The starting design is an antibody Fv that sits against helices and loops of a glutaredoxin domain-containing protein from Cafeteria roenbergensis.

Target: MPRLLTVSAASRAEDDSHDDFKPVSKVDTSNVSETISKIVTENPIVLFMKGTPQQPMCGFSNRVVMIMNMHGLPYHAVNVLADPAIREGIKAFSDWPTIPQLYVKGEFVGGCDIVSDMHEDGSLADTLKAAE

Starting design: VH: QVQLQQSDAELVKPGASVKISCKASGYTFTEIVMHWVKQKPEQGLEWIGYIDPDEGDTKYNEKFKGKATLTADKSSSTAYMQLNSLTSEDSAVYFCKMIYRGYWGQGTTLTVSS VL: DIVMTQSQKFMSTSLGNRVSVTCKASQNVNKFLAWFQQKPGQSPKTLIYSATKRNSGVPDRFTGSGSGTDFTLTINNVQSEDLAEYFCQQYRRMRLTFGGGTKLEIK

Co-folded model of the target and the binder:
Amino acid sequence: MPRLLTVSAASRAEDDSHDDFKPVSKVDTSNVSETISKIVTENPIVLFMKGTPQQPMCGFSNRVVMIMNMHGLPYHAVNVLADPAIREGIKAFSDWPTIPQLYVKGEFVGGCDIVSDMHEDGSLADTLKAAE
Amino acid sequence: QVQLQQSDAELVKPGASVKISCKASGYTFTEIVMHWVKQKPEQGLEWIGYIDPDEGDTKYNEKFKGKATLTADKSSSTAYMQLNSLTSEDSAVYFCKMIYRGYWGQGTTLTVSS
Amino acid sequence: DIVMTQSQKFMSTSLGNRVSVTCKASQNVNKFLAWFQQKPGQSPKTLIYSATKRNSGVPDRFTGSGSGTDFTLTINNVQSEDLAEYFCQQYRRMRLTFGGGTKLEIK
């Protein structure tokens, strides 16, 4: 995944600004909410994050990925940097303003602060195990 | 060991500004949101706002917009709150805190005296 | 805003007794509720997080219960050092809100 971002930047050297100004990205917010609901309902464990588990793109996302690696359970990751509608929509969906956000069995578990807390007190393991 | 070490108490005159610091240690500063809270004996506890120390994004209680400005310095792992146009109503103890494990700074007492 | 209400401002008890401090949220905060203790002139000390989980170093005579909108901090076998004010705090939203506090006196 990391080489895609680098290649994408190089490939887009001449594609700077055209899509940035298109109003087409004004998508129906109910549509984004449905998309998010399907993702969290159809996958037992979902992490909305900046970047990917192989290349987290912010300190908050990096910390949660490291925690998830220690637990070793598979999860579905969504890179919100690749989809601005989801990035803004997930904040309204959970009423939580920061990324990352962890979901288990369709329920919002928390962002970086809460997930870190749960990891250290052992309750995260129980929460994740419930999704097996 | 996580520690939030705040700057010393301040005694200032009305109309002045102060900048309160909160130096974080024992964790990666850019991984946890920093909150600021005001405590007055008769008013209880009031949330002032937070800062994302990685991206610099802030959110304020409307009551404190224009009064408080939150910043963070990644290189020193220090969060700051500046309070402007001080009045006696700003005399309080101010805390930095985080949700993670419920850590609190030790508090900074601000006294605004004419 | 999510309003946190502690209906009793003062409580008085004797050593060894059991006391319960209550907190009500104006909206569902699920389990995202903390209790903290503050002694005069000191910084707050978080006792309970996630509604029921004791923070490290907190004696097991402190227990939290409840979820959603109704929460209780129970102090069993009250000790002299429990003379303090007790606050609830929601963190379901990052716009934190706090209860008004309950001052515990020890006879």

All structures and outcomes here are computed predictions, with no binding measured. Numbering is sequential along each chain.

VH V33 and D52 rest on target F60, while VH Y100 and R101 meet an acidic stretch containing target D113, D117 and E120. VL F32 and Y91 cover target I114, and VL residues 92 to 94 follow the target loop from S94 to T98.

## Mutant 1

Problem: Say we engineer VH I32->F and VL R93->E into the starting design. Gain, loss, or no real change in predicted binding?

Solution: Loss. Originally, VH I32 grazes target F60, R63 and D113, and VL R93 forms a salt bridge with target D95. The mutant cannot be placed reliably. Glutamate may repel D95, but neither swap is tested alone.

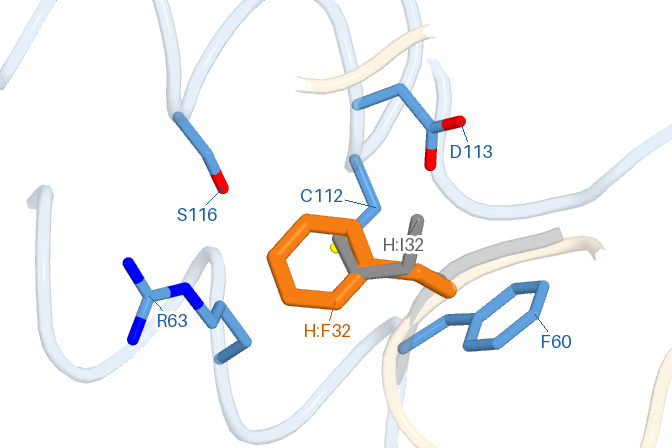
VH I32->F near target F60, R63 and D113, with the old side chain gray, the new one orange and target residues blue. Here and below, any dashes link polar atoms that lie close in one sampled model; the text counts only contacts that most of the models share.

## Mutant 2

Problem: Is VL R93->K predicted to be a gain-of-affinity swap?

Solution: No, predicted affinity is essentially unchanged. Lysine keeps both the packing and the salt bridge with target D95, suggesting that either long, basic side chain suits this CDR-L3 position. The starting design remains the running best.

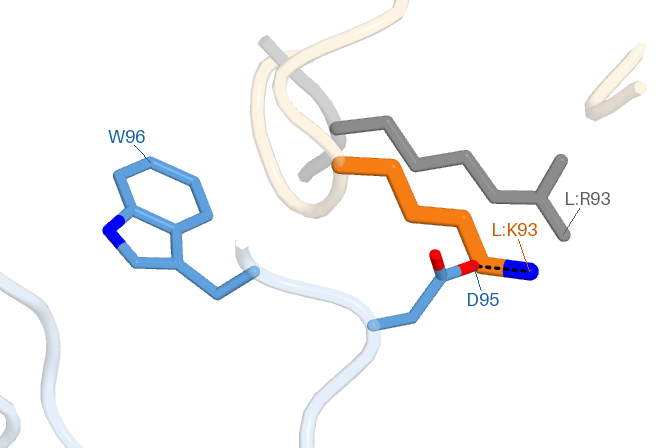
VL R93->K beside target D95 and W96.

## Mutant 3

Problem: Does VL Y91->F with VL R92->L improve predicted binding?

Solution: No, a large regression. In CDR-L3, Y91 lies against target I114 and R92 hydrogen-bonds to the backbone of target S94. The swaps remove a hydroxyl and a positive charge, but without a dependable pose, contacts cannot show which matters.

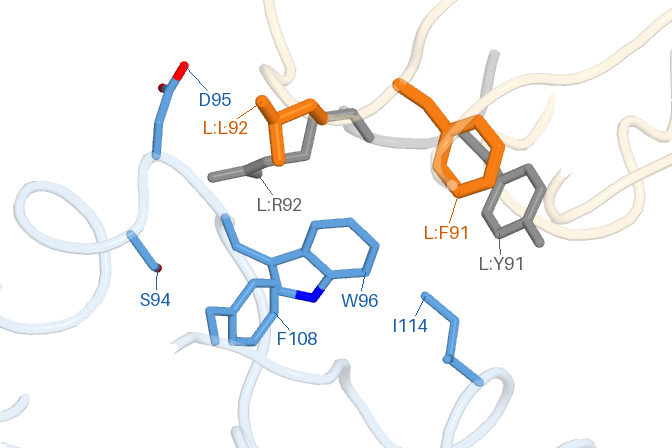
VL Y91->F and R92->L near target S94, W96 and I114.

## Mutant 4

Problem: Sort VH I32->L into one of three predicted bins: stronger binder, weaker binder, or no change.

Solution: Stronger binder, as modelled. Isoleucine at this CDR-H1 position only brushes the target, whereas leucine settles against target R63, C112 and D113. The two are equal in size, so branching farther from the backbone probably improves the fit. This becomes the running best.

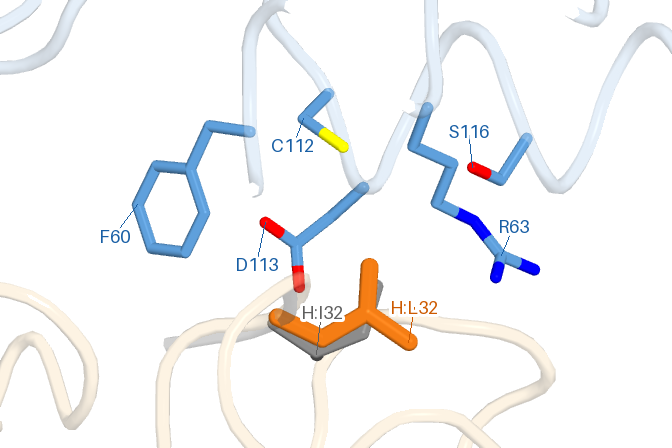
VH I32->L near target R63, C112 and D113.

## Mutant 5

Problem: Say we put VH I99->V into the running best. Is the prediction gain, loss, or no real change?

Solution: Loss. The smaller CDR-H3 residue still touches target D113. Elsewhere, however, VH L32 leaves target C112, VL M94 leaves target T98, and VL Y49 loses a hydrogen bond to target D121. Isoleucine's extra carbon may help seat the wider interface.

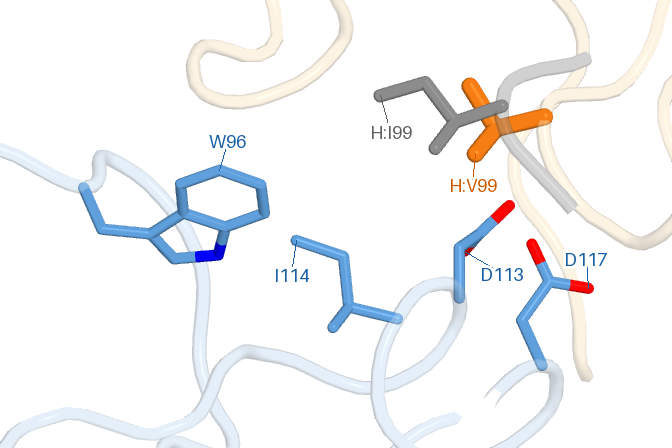
VH I99->V near target W96, D113 and I114.

## Mutant 6

Problem: Are VH T30->V and VH P53->I together expected to raise affinity?

Solution: Yes, predicted affinity improves. VH residue 30 remains marginal to the interface, and VH I53 gives up proline's contact with target F60. The pose shifts, bringing VH F29 onto target G59, F60 and R63, while VH E31 loses its contacts with G59 and R63, salt bridge included. This reseating may explain the gain, though neither swap can be credited alone. Both join the running best.

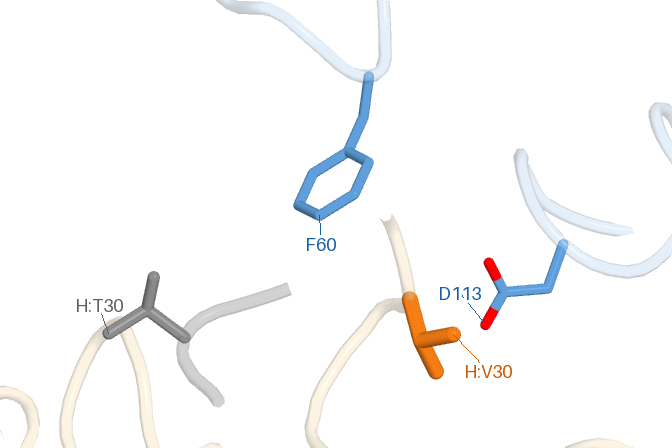
VH T30->V near target F60 and D113, with the old binder laid onto the new pose.

## Mutant 7

Problem: Does the VH F29->H mutant represent an improvement in modelled binding?

Solution: No, a large regression. Phenylalanine in CDR-H1 covers target G59, F60 and R63, while histidine merely skims target F60 and D113. VH E31 also loses its packing on target C112 and its hydrogen bond to the D113 backbone. The smaller, more polar ring seems unable to anchor this loop.

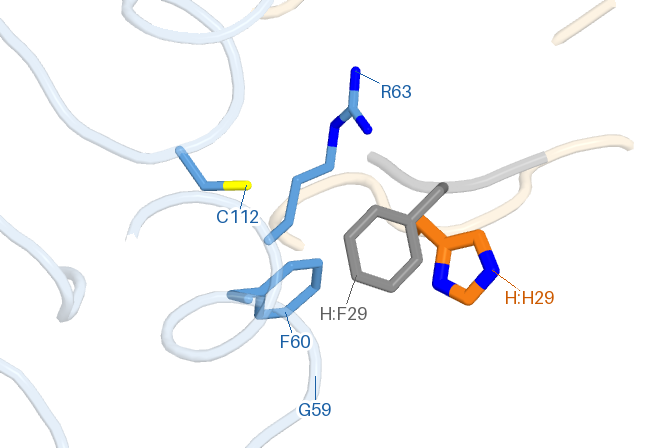
VH F29->H near target G59, F60 and R63.

## Mutant 8

Problem: Where does the prediction sort VH R101->K: stronger binder, weaker binder, or no change?

Solution: No real change. Arginine in CDR-H3 forms a salt bridge with target D117, which lysine hardly reaches. VL K53 gains a bridge to that same aspartate, possibly compensating. The running best keeps arginine.

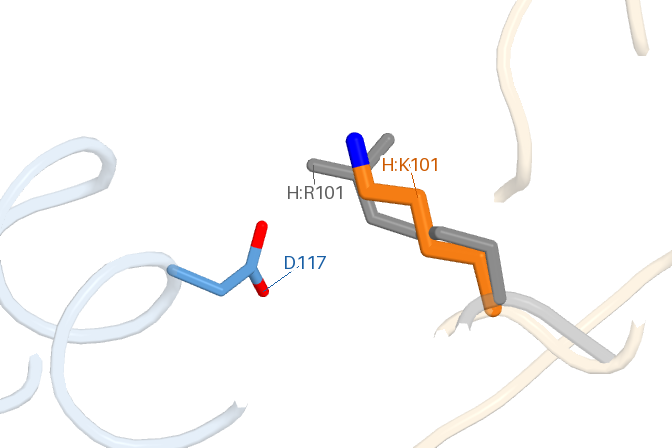
VH R101->K beside target D117.

## Mutant 9

Problem: Say we introduce VH M34->F. Gain, loss, or no real change in computed binding?

Solution: Gain. Neither residue at this CDR-H1 position makes lasting contact with the target, yet VH E55 now rests against target K91 and VH I99 against target W96. The effect is presumably indirect, with the rigid ring adjusting how the loops sit. The swap joins the running best.

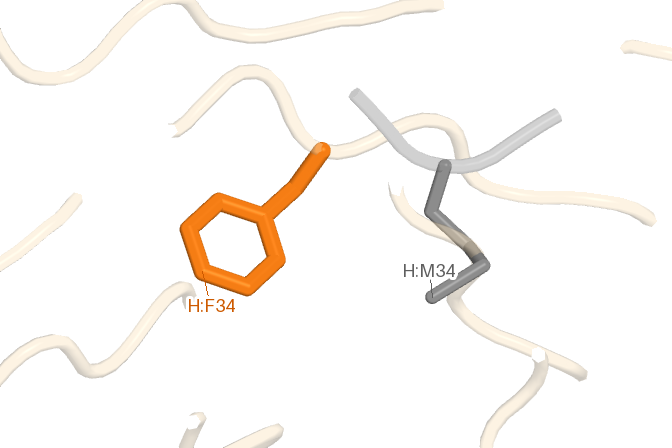
VH M34->F, with no target residue close enough to draw.

## Mutant 10

Problem: Is VH Y100->F plus VL R93->Q a predicted gain-of-affinity pair?

Solution: No, it reduces predicted affinity. VH residue 100 stays against target D113 without its hydroxyl, but VL Q93 retains little of arginine's contact with target D95. VH I99 and VL Y91 both lose target W96, although VH D57 gains target K91. A looser hold on this target loop may be responsible, but the swaps are not separated.

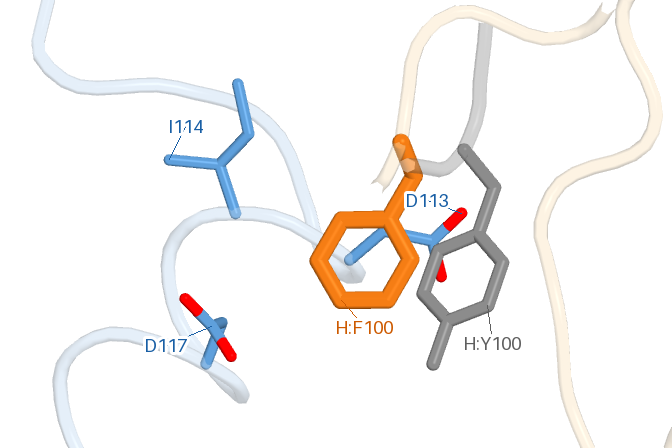
VH Y100->F near target D113, I114 and D117.

## Mutant 11

Problem: Does VL K53->W improve predicted binding to the target?

Solution: No, a large regression. This CDR-L2 lysine forms a salt bridge with target D121, whereas tryptophan lies against target D117 and D121. Covering two carboxylates with a bulky, neutral ring is probably a poor exchange for pairing charges.

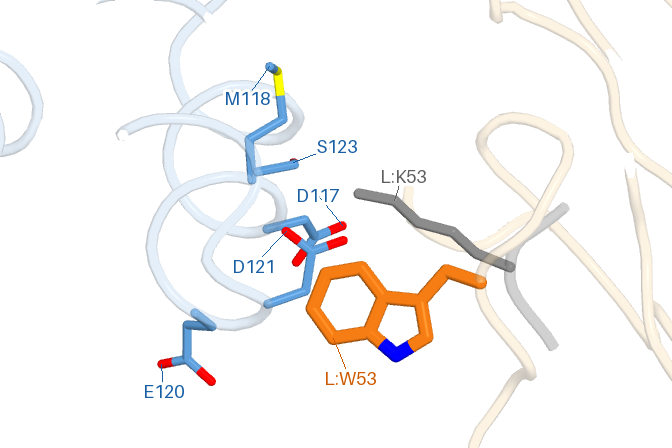
VL K53->W near target D117, E120 and D121.

## Mutant 12

Problem: Sort VL Y49->F by expected effect: stronger binder, weaker binder, or no change.

Solution: No real change. Either ring at this framework position only grazes target D117, so the hydroxyl appears to add little in this pose. The running best keeps tyrosine.

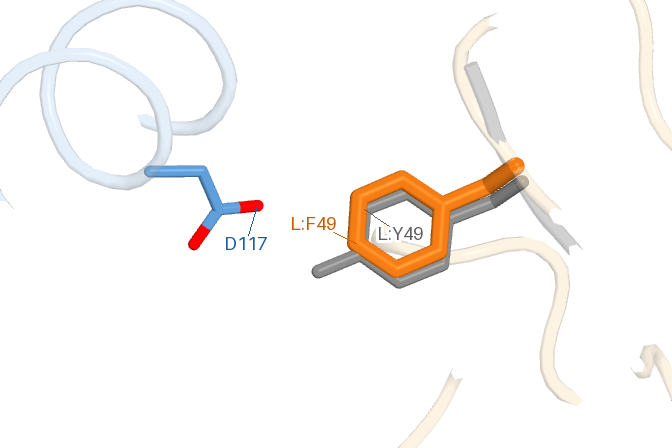
VL Y49->F beside target D117.

## Mutant 13

Problem: Say we build in VL R93->N. Gain, loss, or no real change in predicted binding?

Solution: Loss. Asparagine still meets target D95, and VL M94 gains a hydrogen bond with D95 between their backbones. But VH I99 and VL F32 lose target W96, and VL R92 loses its hydrogen bond to target S94. A short, neutral side chain may position CDR-L3 less well. Arginine stays.

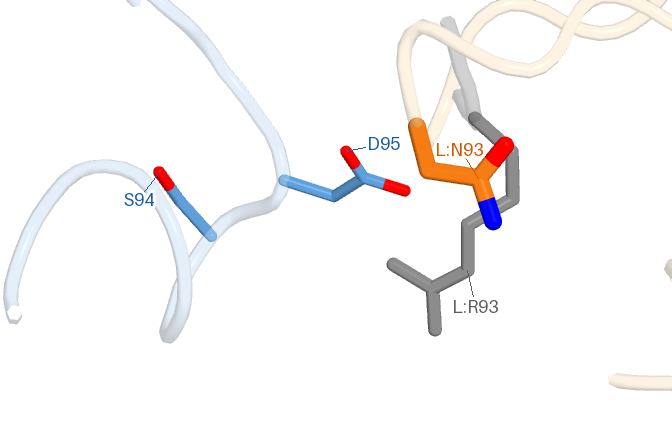
VL R93->N beside target S94 and D95.

## Mutant 14

Problem: Is VH F29->D computed to be a gain-of-affinity swap?

Solution: No, computed affinity is about the same. Aspartate trades the ring's packing on target G59, F60 and R63 for a salt bridge and a backbone hydrogen bond to R63, while VH V30 settles onto target D113. Polar contacts apparently stand in for the packing. The running best keeps phenylalanine.

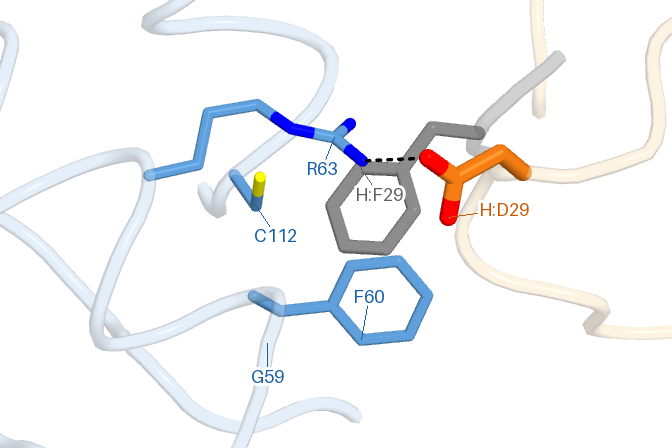
VH F29->D near target G59, F60 and R63.

## What the target wants

The overall best is mutant 9, carrying VH T30->V, I32->L, M34->F and P53->I. It is predicted to bind far better than the starting design, with a confidently modelled interface.

Final design: VH: QVQLQQSDAELVKPGASVKISCKASGYTFVELVFHWVKQKPEQGLEWIGYIDIDEGDTKYNEKFKGKATLTADKSSSTAYMQLNSLTSEDSAVYFCKMIYRGYWGQGTTLTVSS VL: DIVMTQSQKFMSTSLGNRVSVTCKASQNVNKFLAWFQQKPGQSPKTLIYSATKRNSGVPDRFTGSGSGTDFTLTINNVQSEDLAEYFCQQYRRMRLTFGGGTKLEIK

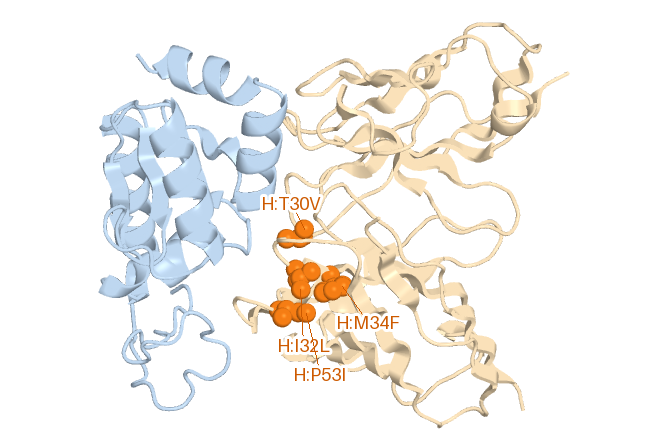
The final complex, with the target pale blue, the binder pale orange and side chains that differ from the start as orange spheres.

The predictions favor engaging target R63 from VH position 29, through either phenylalanine's packing or aspartate's charge. Nearby, they favor leucine at VH 32, phenylalanine at VH 34, and VH V30 and I53 as a pair. In the resulting pose, VH E31 hydrogen-bonds to target T98 and the backbone of C112 and D113.

They also favor hydrophobic side chains around target W96, supplied by VH I99 and VL F32, Y91 and M94. Complementary charges flank this cluster: VH E55 and D57 meet target K91, VL K53 meets target D121, and a long, basic residue at VL 93 faces target D95.

The swaps to avoid, by these predictions, are histidine at VH 29, valine at VH 99, tryptophan at VL 53, asparagine at VL 93, and VL Y91->F combined with R92->L.